Designing a nanobody against a bacterial dehydratase

The target is a dehydratase from bacteria, and the sequence used here may be a single domain of it: MTSDAMTVARLKSEAKLRARGHRFEDFEAGQSYTHHWGRTVTTADNTLFCVLTLHYNPQYTNAALATAQGHPDTPVNPLLVFNTVFGLSVEDLSEGGGPFLGVDELAYLKPVYPGDTLYASSVVVSARPATNRAGYGIVTWHTRGTNQHGEAVITFKRSNLVRTRNQ
The starting binder is a nanobody, its residues numbered sequentially along the chain: QVQLVESGGGLVQAGGSLRLSCAASGFTISPQYMRWYRQAPGKEREWVAAINSDGSRIYYADSVKGRFTISRDNAKNTVYLQMNSLKPEDTAVYYCNVDVWGADTPVKEYWGQGTQVTVSA

In silico complex, binder last:
């Protein structure tokens, strides 16, 4: 059957307006974000990441070896999982610019395999003015990555300098 | 304390329906991803369904798609699993499950004690 055809009027009525380029003043401790994108990680992604980063552990690129070790497929490199979940958060948290300061409390909770789809959510841990960096505040977020079954696979806290609006 | 309590299980004939409930206490479910698992005798626990905080993302195992519906009522702090067109293969203990997390709360997984569903031929 033909699905309902999208029209300009229907698109406008169903679209959600999302804020972009959040500034320091937009963040308040306890505020949460469900990041709206998702990403299916593929074997090609995993292989490319391992080659580009010189991470030559055959567990991630040799399926016969990974299967002999009890995995259903080559596991996705945990650092690729981290980078993917981090990237899913950027539009809502750090797209407005400011240096990345660091990561704390990185924990891997479940393996990720090619074909899994990753999603991310974040909560603001703290937001405070930056000492000696006019025009910036420091924001820390707690981010959770989940798979297509809603299971937590990774968590971490990250901090950025975030530009203020009144500069 | 965090607690998940399942109810609504029982004995039902094939083709029948049951509605499971999972009442949560010690935390609010509203920001959390809620899940159902099941475990048949002699088998490993398997994932059944998941629902995100506002119901905008819902996932089902292939074996239950079209027959089971997960839903949530955040005001009642409760998650539901409507099970229709039940088959003997659906016989299992059904568990509610959550990863509780927040700004200063490390992720911690909790399980309910389970409710038995038995589907007779």
């Amino acid at each position: 059957m033909t699905s309902d055809a999208m029209t300009v009027a229907r698109l406008k009525s169903e679209a959600k307006l999302r804020a972009r380029g959040h500034r320091f003043e937009d963040f308040e401790a306890g505020q949460s974000y469900t990041h709206h994108w998702g990403r299916t990680v593929t074997t090609a992604d995993n292989t490319l990441f391992c080659v580009l980063t010189l991470h030559y552990n055959p567990q991630y690129t040799n399926a016969a070896l990974a299967t002999a070790q009890g995995h259903p497929d080559t596991p996705v490199n945990p650092l690729l999982v981290f980078n993917t979940v981090f990237g899913l958060s950027v539009e809502d948290l750090s797209e407005g610019g400011g240096p990345f300061l660091g990561v704390d409390e990185l924990a891997y909770l479940k393996p990720v395999y090619p074909g899994d789809t990753l999603y991310a959510s974040s909560v603001v841990v703290s937001a405070r003015p930056a000492t000696n960096r006019a025009g910036y505040g420091i924001v820390t977020w707690h981010t959770r990555g989940t798979n297509q079954h809603g299971e937590a696979v990774i968590t971490f806290k990250r901090s950025n300098l975030v530009r203020t609006r009144n500069q | 304390q965090v607690q998940l309590v399942e109810s609504g299980g029982g004995l039902v004939q094939a083709g029948g329906s049951l509605r499971l409930s999972c009442a949560a206490s010690g935390f609010t479910i509203s920001p959390q991803y809620m899940r159902w698992y099941r475990q048949a005798p002699g088998k490993e626990r398997e994932w059944v369904a998941a629902i995100n905080s506002d119901g905008s993302r819902i996932y089902y195992a292939d074996s239950v798609k079209g027959r089971f519906t997960i839903s949530r009522d955040n005001a009642k702090n409760t998650v539901y699993l409507q099970m229709n067109s039940l088959k003997p293969e659906d016989t299992a203990v059904y568990y509610c499950n959550v990863d509780v997390w927040g700004a200063d709360t490390p992720v911690k997984e909790y399980w309910g004690q389970g409710t038995q569903v038995t589907v007779s031929a």
Every structure and every outcome below is computed, not measured, so any effect on binding awaits confirmation by experiment.

If the binder is given p.Val107Asn, it will likely bind the target much worse. The incumbent, meaning the best design so far, therefore stays as it is. Position 107 lies in CDR3, the third binding loop, where valine packs against the target's Leu109 and Thr155 in the model. With asparagine the prediction no longer settles on a reliable placement. A likely reason is that a polar amide is a poor replacement for a greasy side chain beside Leu109.

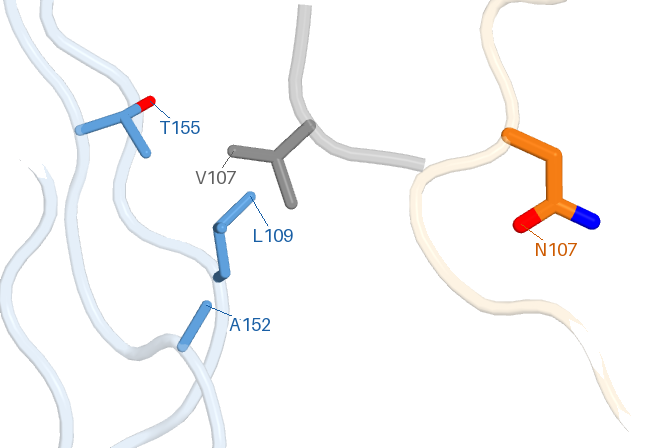
Close-up of p.Val107Asn laid onto the earlier design's pose, with the old side chain gray, the new one orange, and target residues Leu109, Ala152 and Thr155 blue. The close-ups each come from a single predicted structure, whose polar contacts are dashed; a bond that most other predictions lack is treated as absent in the text.

Honestly, the p.Arg35Tyr mutant looks like a big step backward in the predictions, and the incumbent is kept. Arg35 sits in CDR1. Its side chain hydrogen-bonds to the backbone of the target's Gly150 and packs against Gly150 and Glu151. The tyrosine variant has no dependable modelled pose. Tyrosine lacks arginine's positive charge, which probably suits the neighborhood of the acidic Glu151.

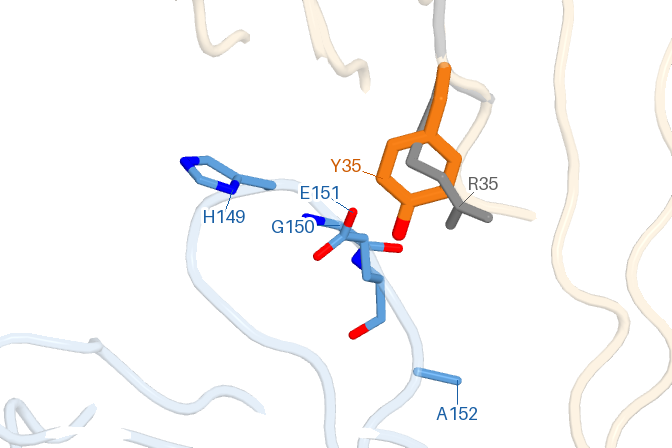
Close-up of p.Arg35Tyr laid onto the earlier design's pose, with target residues His149, Gly150, Glu151 and Ala152.

With p.Ala50Thr installed, the binder will prove, by prediction, a roughly equivalent binder, so the edit is not carried forward. Ala50, in CDR2, makes only marginal contact with the target's His149 and Gly150. Threonine packs against His149 and its side chain hydrogen-bonds to that residue's backbone. Elsewhere, three of the binder's contacts disappear: Arg35 with Gly150, Tyr59 with Tyr119, and Trp101 with Thr143. Perhaps the local gain and the distant losses cancel out.

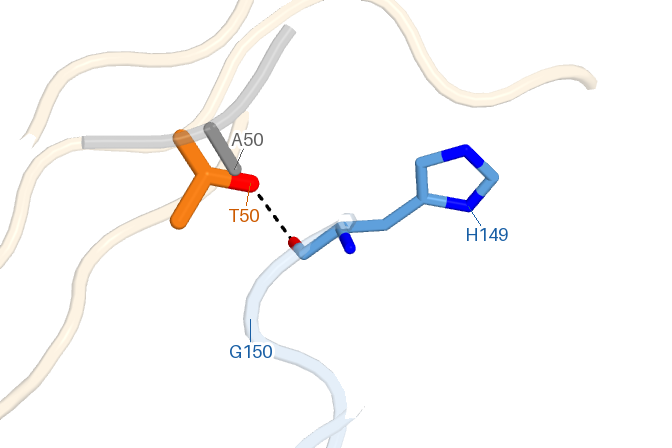
Close-up of p.Ala50Thr, with target residues His149 and Gly150.

If the binder is given p.Tyr33Leu, it will likely bind the target better, and this variant becomes the new incumbent. Position 33 is in CDR1, and both the old tyrosine and the new leucine pack against the target's Gly150. The listed contact is the same before and after, so the contacts do not explain the predicted gain. They show only that an aromatic ring is not needed to keep this one.

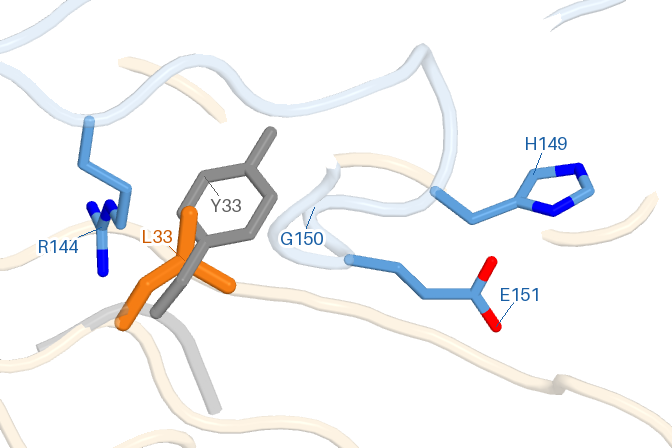
Close-up of p.Tyr33Leu, with target residues Arg144, His149, Gly150 and Glu151.

Honestly, the p.Val107Thr mutant looks like a large step backward in the modelling, and the incumbent stands. This edit returns to the CDR3 valine that packs on the target's Leu109 and Thr155. Threonine is close to valine in size, but it keeps only the Leu109 contact. The binder's Ala103 gains packing on Val123, which evidently does not compensate. Since size barely changes, the added polarity is the likelier culprit.

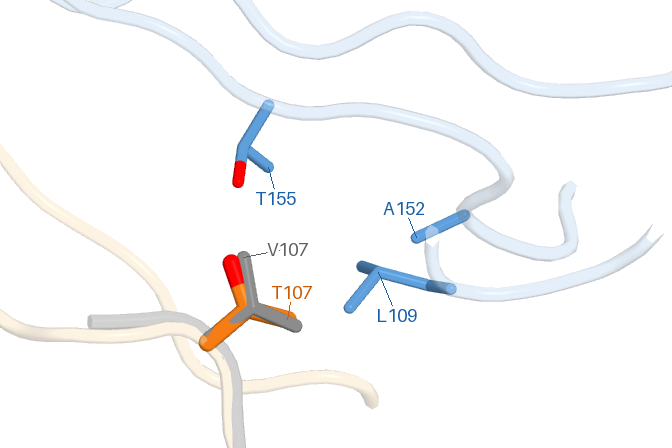
Close-up of p.Val107Thr, with target residues Leu109, Ala152 and Thr155.

With p.Trp101Asp installed, the binder will prove a far inferior binder, according to the predictions, and the incumbent is unchanged. Trp101, in CDR3, has the broadest set of contacts in the interface, covering the target's Ser121, Ser122, Val123, His142, Thr143 and Arg144. The aspartate variant yields no trustworthy pose. A small charged side chain cannot cover the area that a large aromatic one does, which probably accounts for the loss.

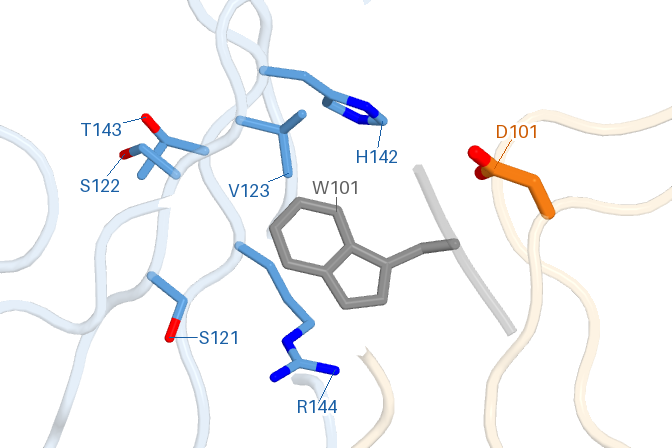
Close-up of p.Trp101Asp laid onto the earlier design's pose, with target residues Ser121, Ser122, Val123, His142, Thr143 and Arg144.

If the binder is given p.Asp104Asn, it will likely bind the target much worse, so the incumbent remains. Asp104, also in CDR3, forms a salt bridge with the target's Lys157. Asparagine is nearly the same size but neutral, and the model finds no convincing placement for it. Because so little besides charge changes, the salt bridge itself appears to matter.

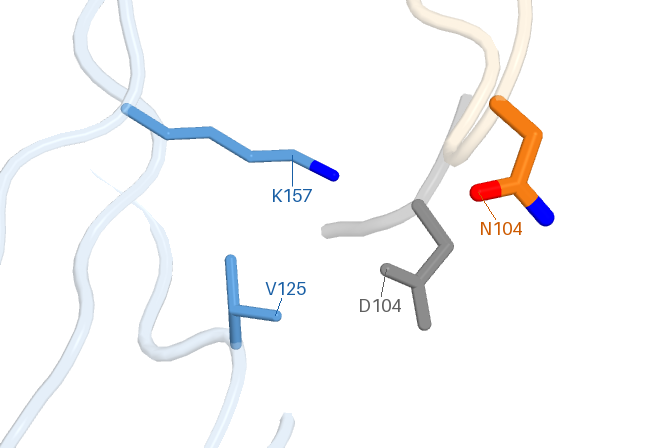
Close-up of p.Asp104Asn laid onto the earlier design's pose, with target residues Val125 and Lys157.

Honestly, the p.Asp99Phe mutant looks like a major step backward by computed ranking, and the incumbent holds its place. Asp99 is near the start of CDR3, where its side chain hydrogen-bonds to the backbone of the target's Ala152 and packs on that residue. With phenylalanine the pose becomes uncertain. The new side chain is bulky and cannot hydrogen-bond, which plausibly costs the binder this anchor.

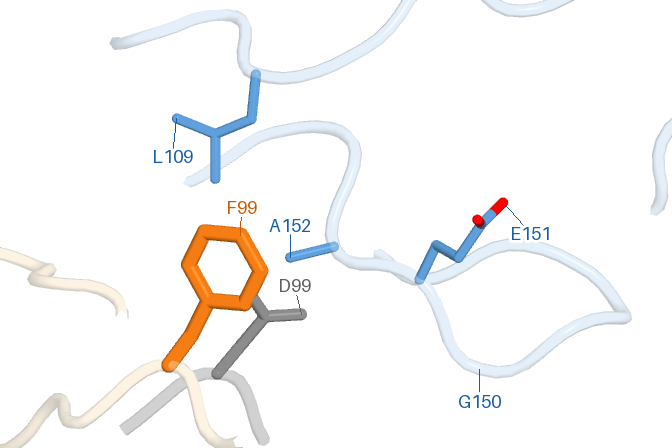
Close-up of p.Asp99Phe, with target residues Leu109, Gly150, Glu151 and Ala152.

With p.Thr105Pro installed, the binder will prove a much poorer binder, so the models suggest, and the edit is dropped. Thr105 lies in CDR3 and only grazes the target's His142, so lost contact is an unlikely explanation. The variant nevertheless has no well-defined pose. Proline is rigid, and here it precedes another proline, Pro106, so the edit may disturb the shape of the loop.

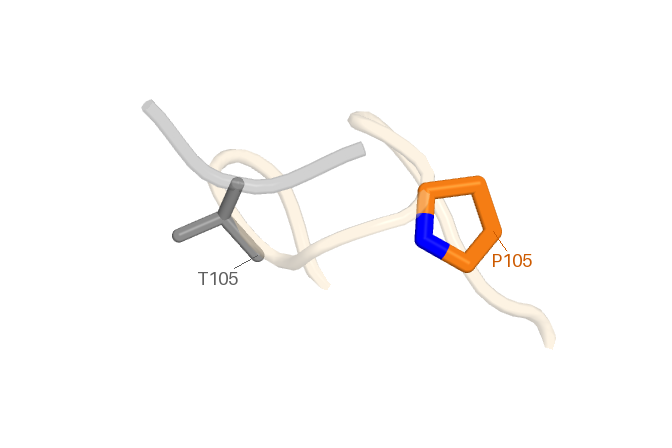
Close-up of p.Thr105Pro laid onto the earlier design's pose, with no target residue near enough to be drawn.

If the binder is given p.Arg57Thr, it will likely bind the target far less well, and the incumbent is retained. Arg57 belongs to CDR2. In the incumbent its side chain hydrogen-bonds to the backbone of the target's His35 and His36 and packs on His36 and Tyr119. The threonine variant cannot be placed with confidence. Threonine is shorter and uncharged, so it probably cannot replace such a wide-reaching side chain.

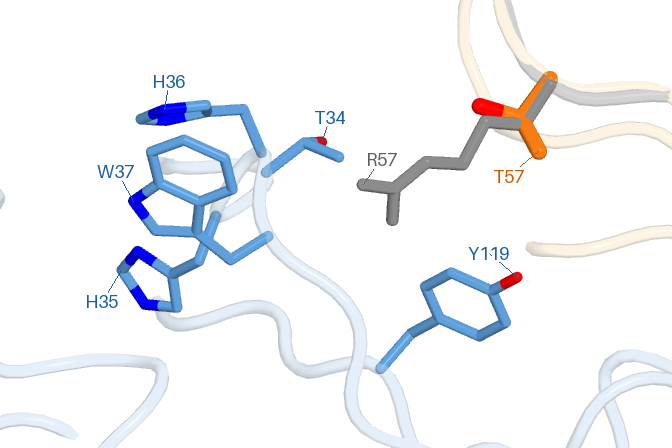
Close-up of p.Arg57Thr laid onto the earlier design's pose, with target residues Thr34, His35, His36, Trp37 and Tyr119.

Honestly, the p.Asp99Thr mutant looks like a steep step backward in the predictions, leaving the incumbent in place. The aspartate at stake is the one that bonds to the backbone of the target's Ala152. Threonine is small and can still hydrogen-bond, yet the predicted pose is again unreliable. Bulk cannot be the whole story at this position, then. The loss of aspartate's negative charge is common to both edits tried here.

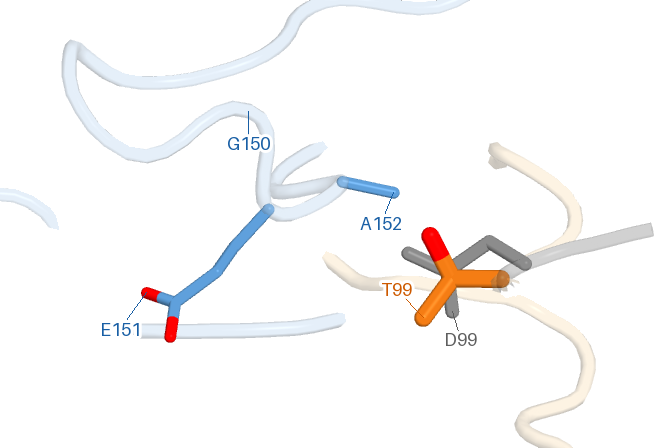
Close-up of p.Asp99Thr laid onto the earlier design's pose, with target residues Gly150, Glu151 and Ala152.

With p.Tyr59Asp installed, the binder will prove a superior binder, if the predictions hold, and this variant becomes the incumbent. Tyr59, in CDR2, packs on the target's Tyr119, whereas Asp59 makes only slight contact with Gln148. Elsewhere, Val107 gains packing on the target's Arg144, while Arg57 loses its hydrogen bonds to the backbone of His35 and His36 and its packing on His36. On balance contacts are lost, so they do not account for the predicted improvement.

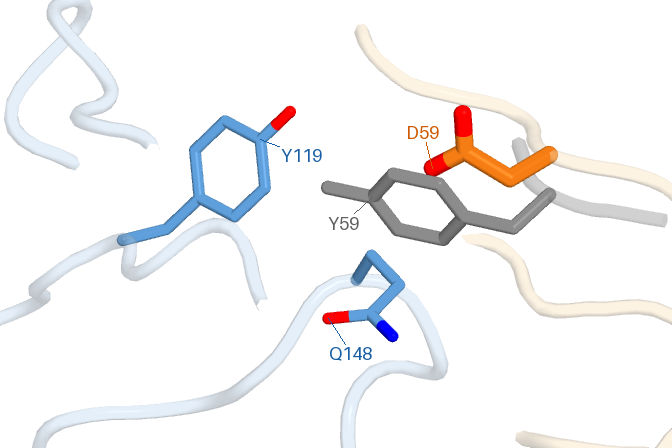
Close-up of p.Tyr59Asp, with target residues Tyr119 and Gln148.

If the binder is given p.Arg57Asn, it will likely bind the target much worse, and the incumbent stays. In this new background Arg57 retains only its packing on the target's Tyr119. Even so, asparagine leaves the model without a secure pose. Like threonine before it, asparagine is shorter than arginine and carries no charge, and either difference could be responsible.

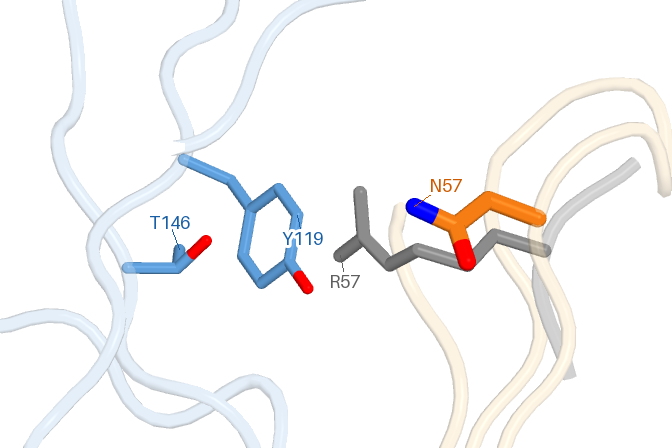
Close-up of p.Arg57Asn, with target residues Tyr119 and Thr146.

Honestly, the p.Thr105Arg mutant looks like a step backward in the modelling, though not among the most severe, and the incumbent is kept. Both threonine and arginine make only glancing contact with the target's His142. The recorded losses lie nearby in CDR3: Ala103 gives up its backbone hydrogen bond to His142, and Val107 its packing on Arg144. A long, positively charged side chain may be unwelcome in a region that already includes the target's Arg144.

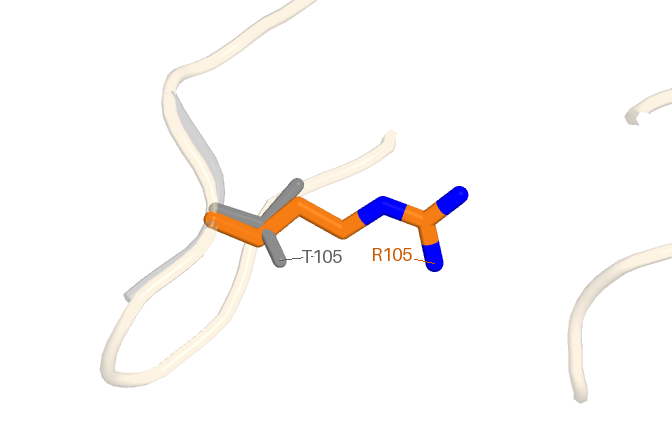
Close-up of p.Thr105Arg, with no target residue near enough to be drawn.

With p.Val107Tyr installed, the binder will prove a far weaker binder, by computed estimate, and the incumbent does not change. Valine now packs on the target's Leu109, Arg144 and Thr155. Tyrosine keeps Leu109 and picks up Ala152, but loses Arg144 and Thr155, and the backbone hydrogen bond from Ala103 to His142 goes too. Tyrosine is much larger than valine, so this site probably has limited room.

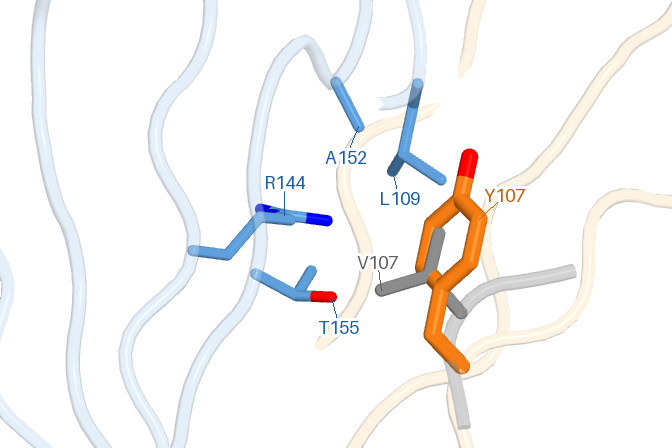
Close-up of p.Val107Tyr, with target residues Leu109, Arg144, Ala152 and Thr155.

If the binder is given p.Arg35Asn, it will likely bind the target much worse, so the incumbent stands. Arg35 still bonds to the backbone of the target's Gly150 and packs on Gly150 and Glu151. Asparagine is polar and can hydrogen-bond, but no firm pose emerges. Hydrogen-bonding ability alone therefore seems insufficient, and arginine's charge, its length or both may be needed.

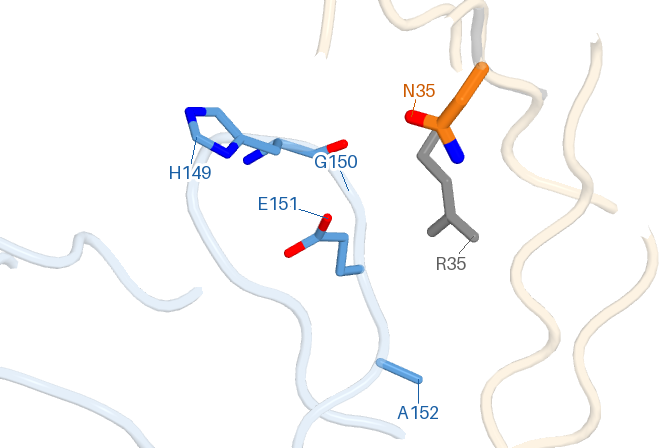
Close-up of p.Arg35Asn laid onto the earlier design's pose, with target residues His149, Gly150, Glu151 and Ala152.

Honestly, the p.Arg57Phe mutant looks like a serious step backward in the predictions, and the incumbent is retained. Phenylalanine keeps the packing on the target's Tyr119, the one contact Arg57 has here. What disappears lies in CDR3: the backbone hydrogen bond from Ala103 to His142 and the packing of Val107 on Arg144. Packing on Tyr119 is evidently not enough, and the missing positive charge is a reasonable suspect.

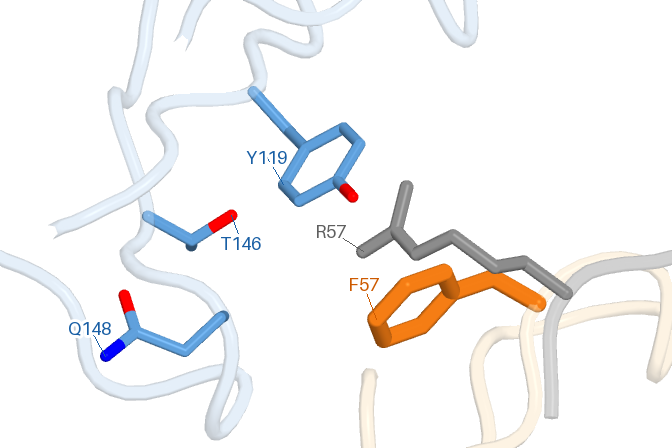
Close-up of p.Arg57Phe, with target residues Tyr119, Thr146 and Gln148.

The best design overall carries p.Tyr33Leu/p.Tyr59Asp and is predicted to bind far better than the starting nanobody: QVQLVESGGGLVQAGGSLRLSCAASGFTISPQLMRWYRQAPGKEREWVAAINSDGSRIDYADSVKGRFTISRDNAKNTVYLQMNSLKPEDTAVYYCNVDVWGADTPVKEYWGQGTQVTVSA

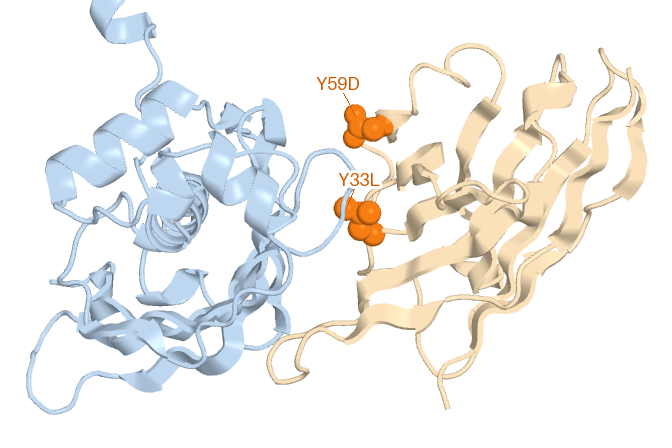
The whole final complex, with the target pale blue, the binder pale orange, and the side chains that differ from the start shown as orange spheres.

What does this target want from a binder? The predictions favor keeping the charged anchors. Arginine at 35 serves the Gly150 and Glu151 loop, and neither tyrosine nor asparagine replaces it. Arginine at 57 sits against Tyr119, where threonine, asparagine and phenylalanine all fall far short. Aspartate at 99 holds the backbone of Ala152, and aspartate at 104 pairs with Lys157, a place where even a neutral near-twin is disfavored.

The CDR3 loop also needs its hydrophobic contacts. Position 107 favors a compact, nonpolar side chain such as valine over polar or bulky ones. Position 101 favors a broad aromatic, although aspartate is the only alternative tried. At 105, threonine is preferred to both rigid proline and charged arginine, despite touching the target so little.

Other positions are more forgiving. Alanine and threonine score alike at 50, leucine is favored over tyrosine at 33, and aspartate over tyrosine at 59. The contacts explain neither of those two gains, so they are better treated as leads to test than as rules.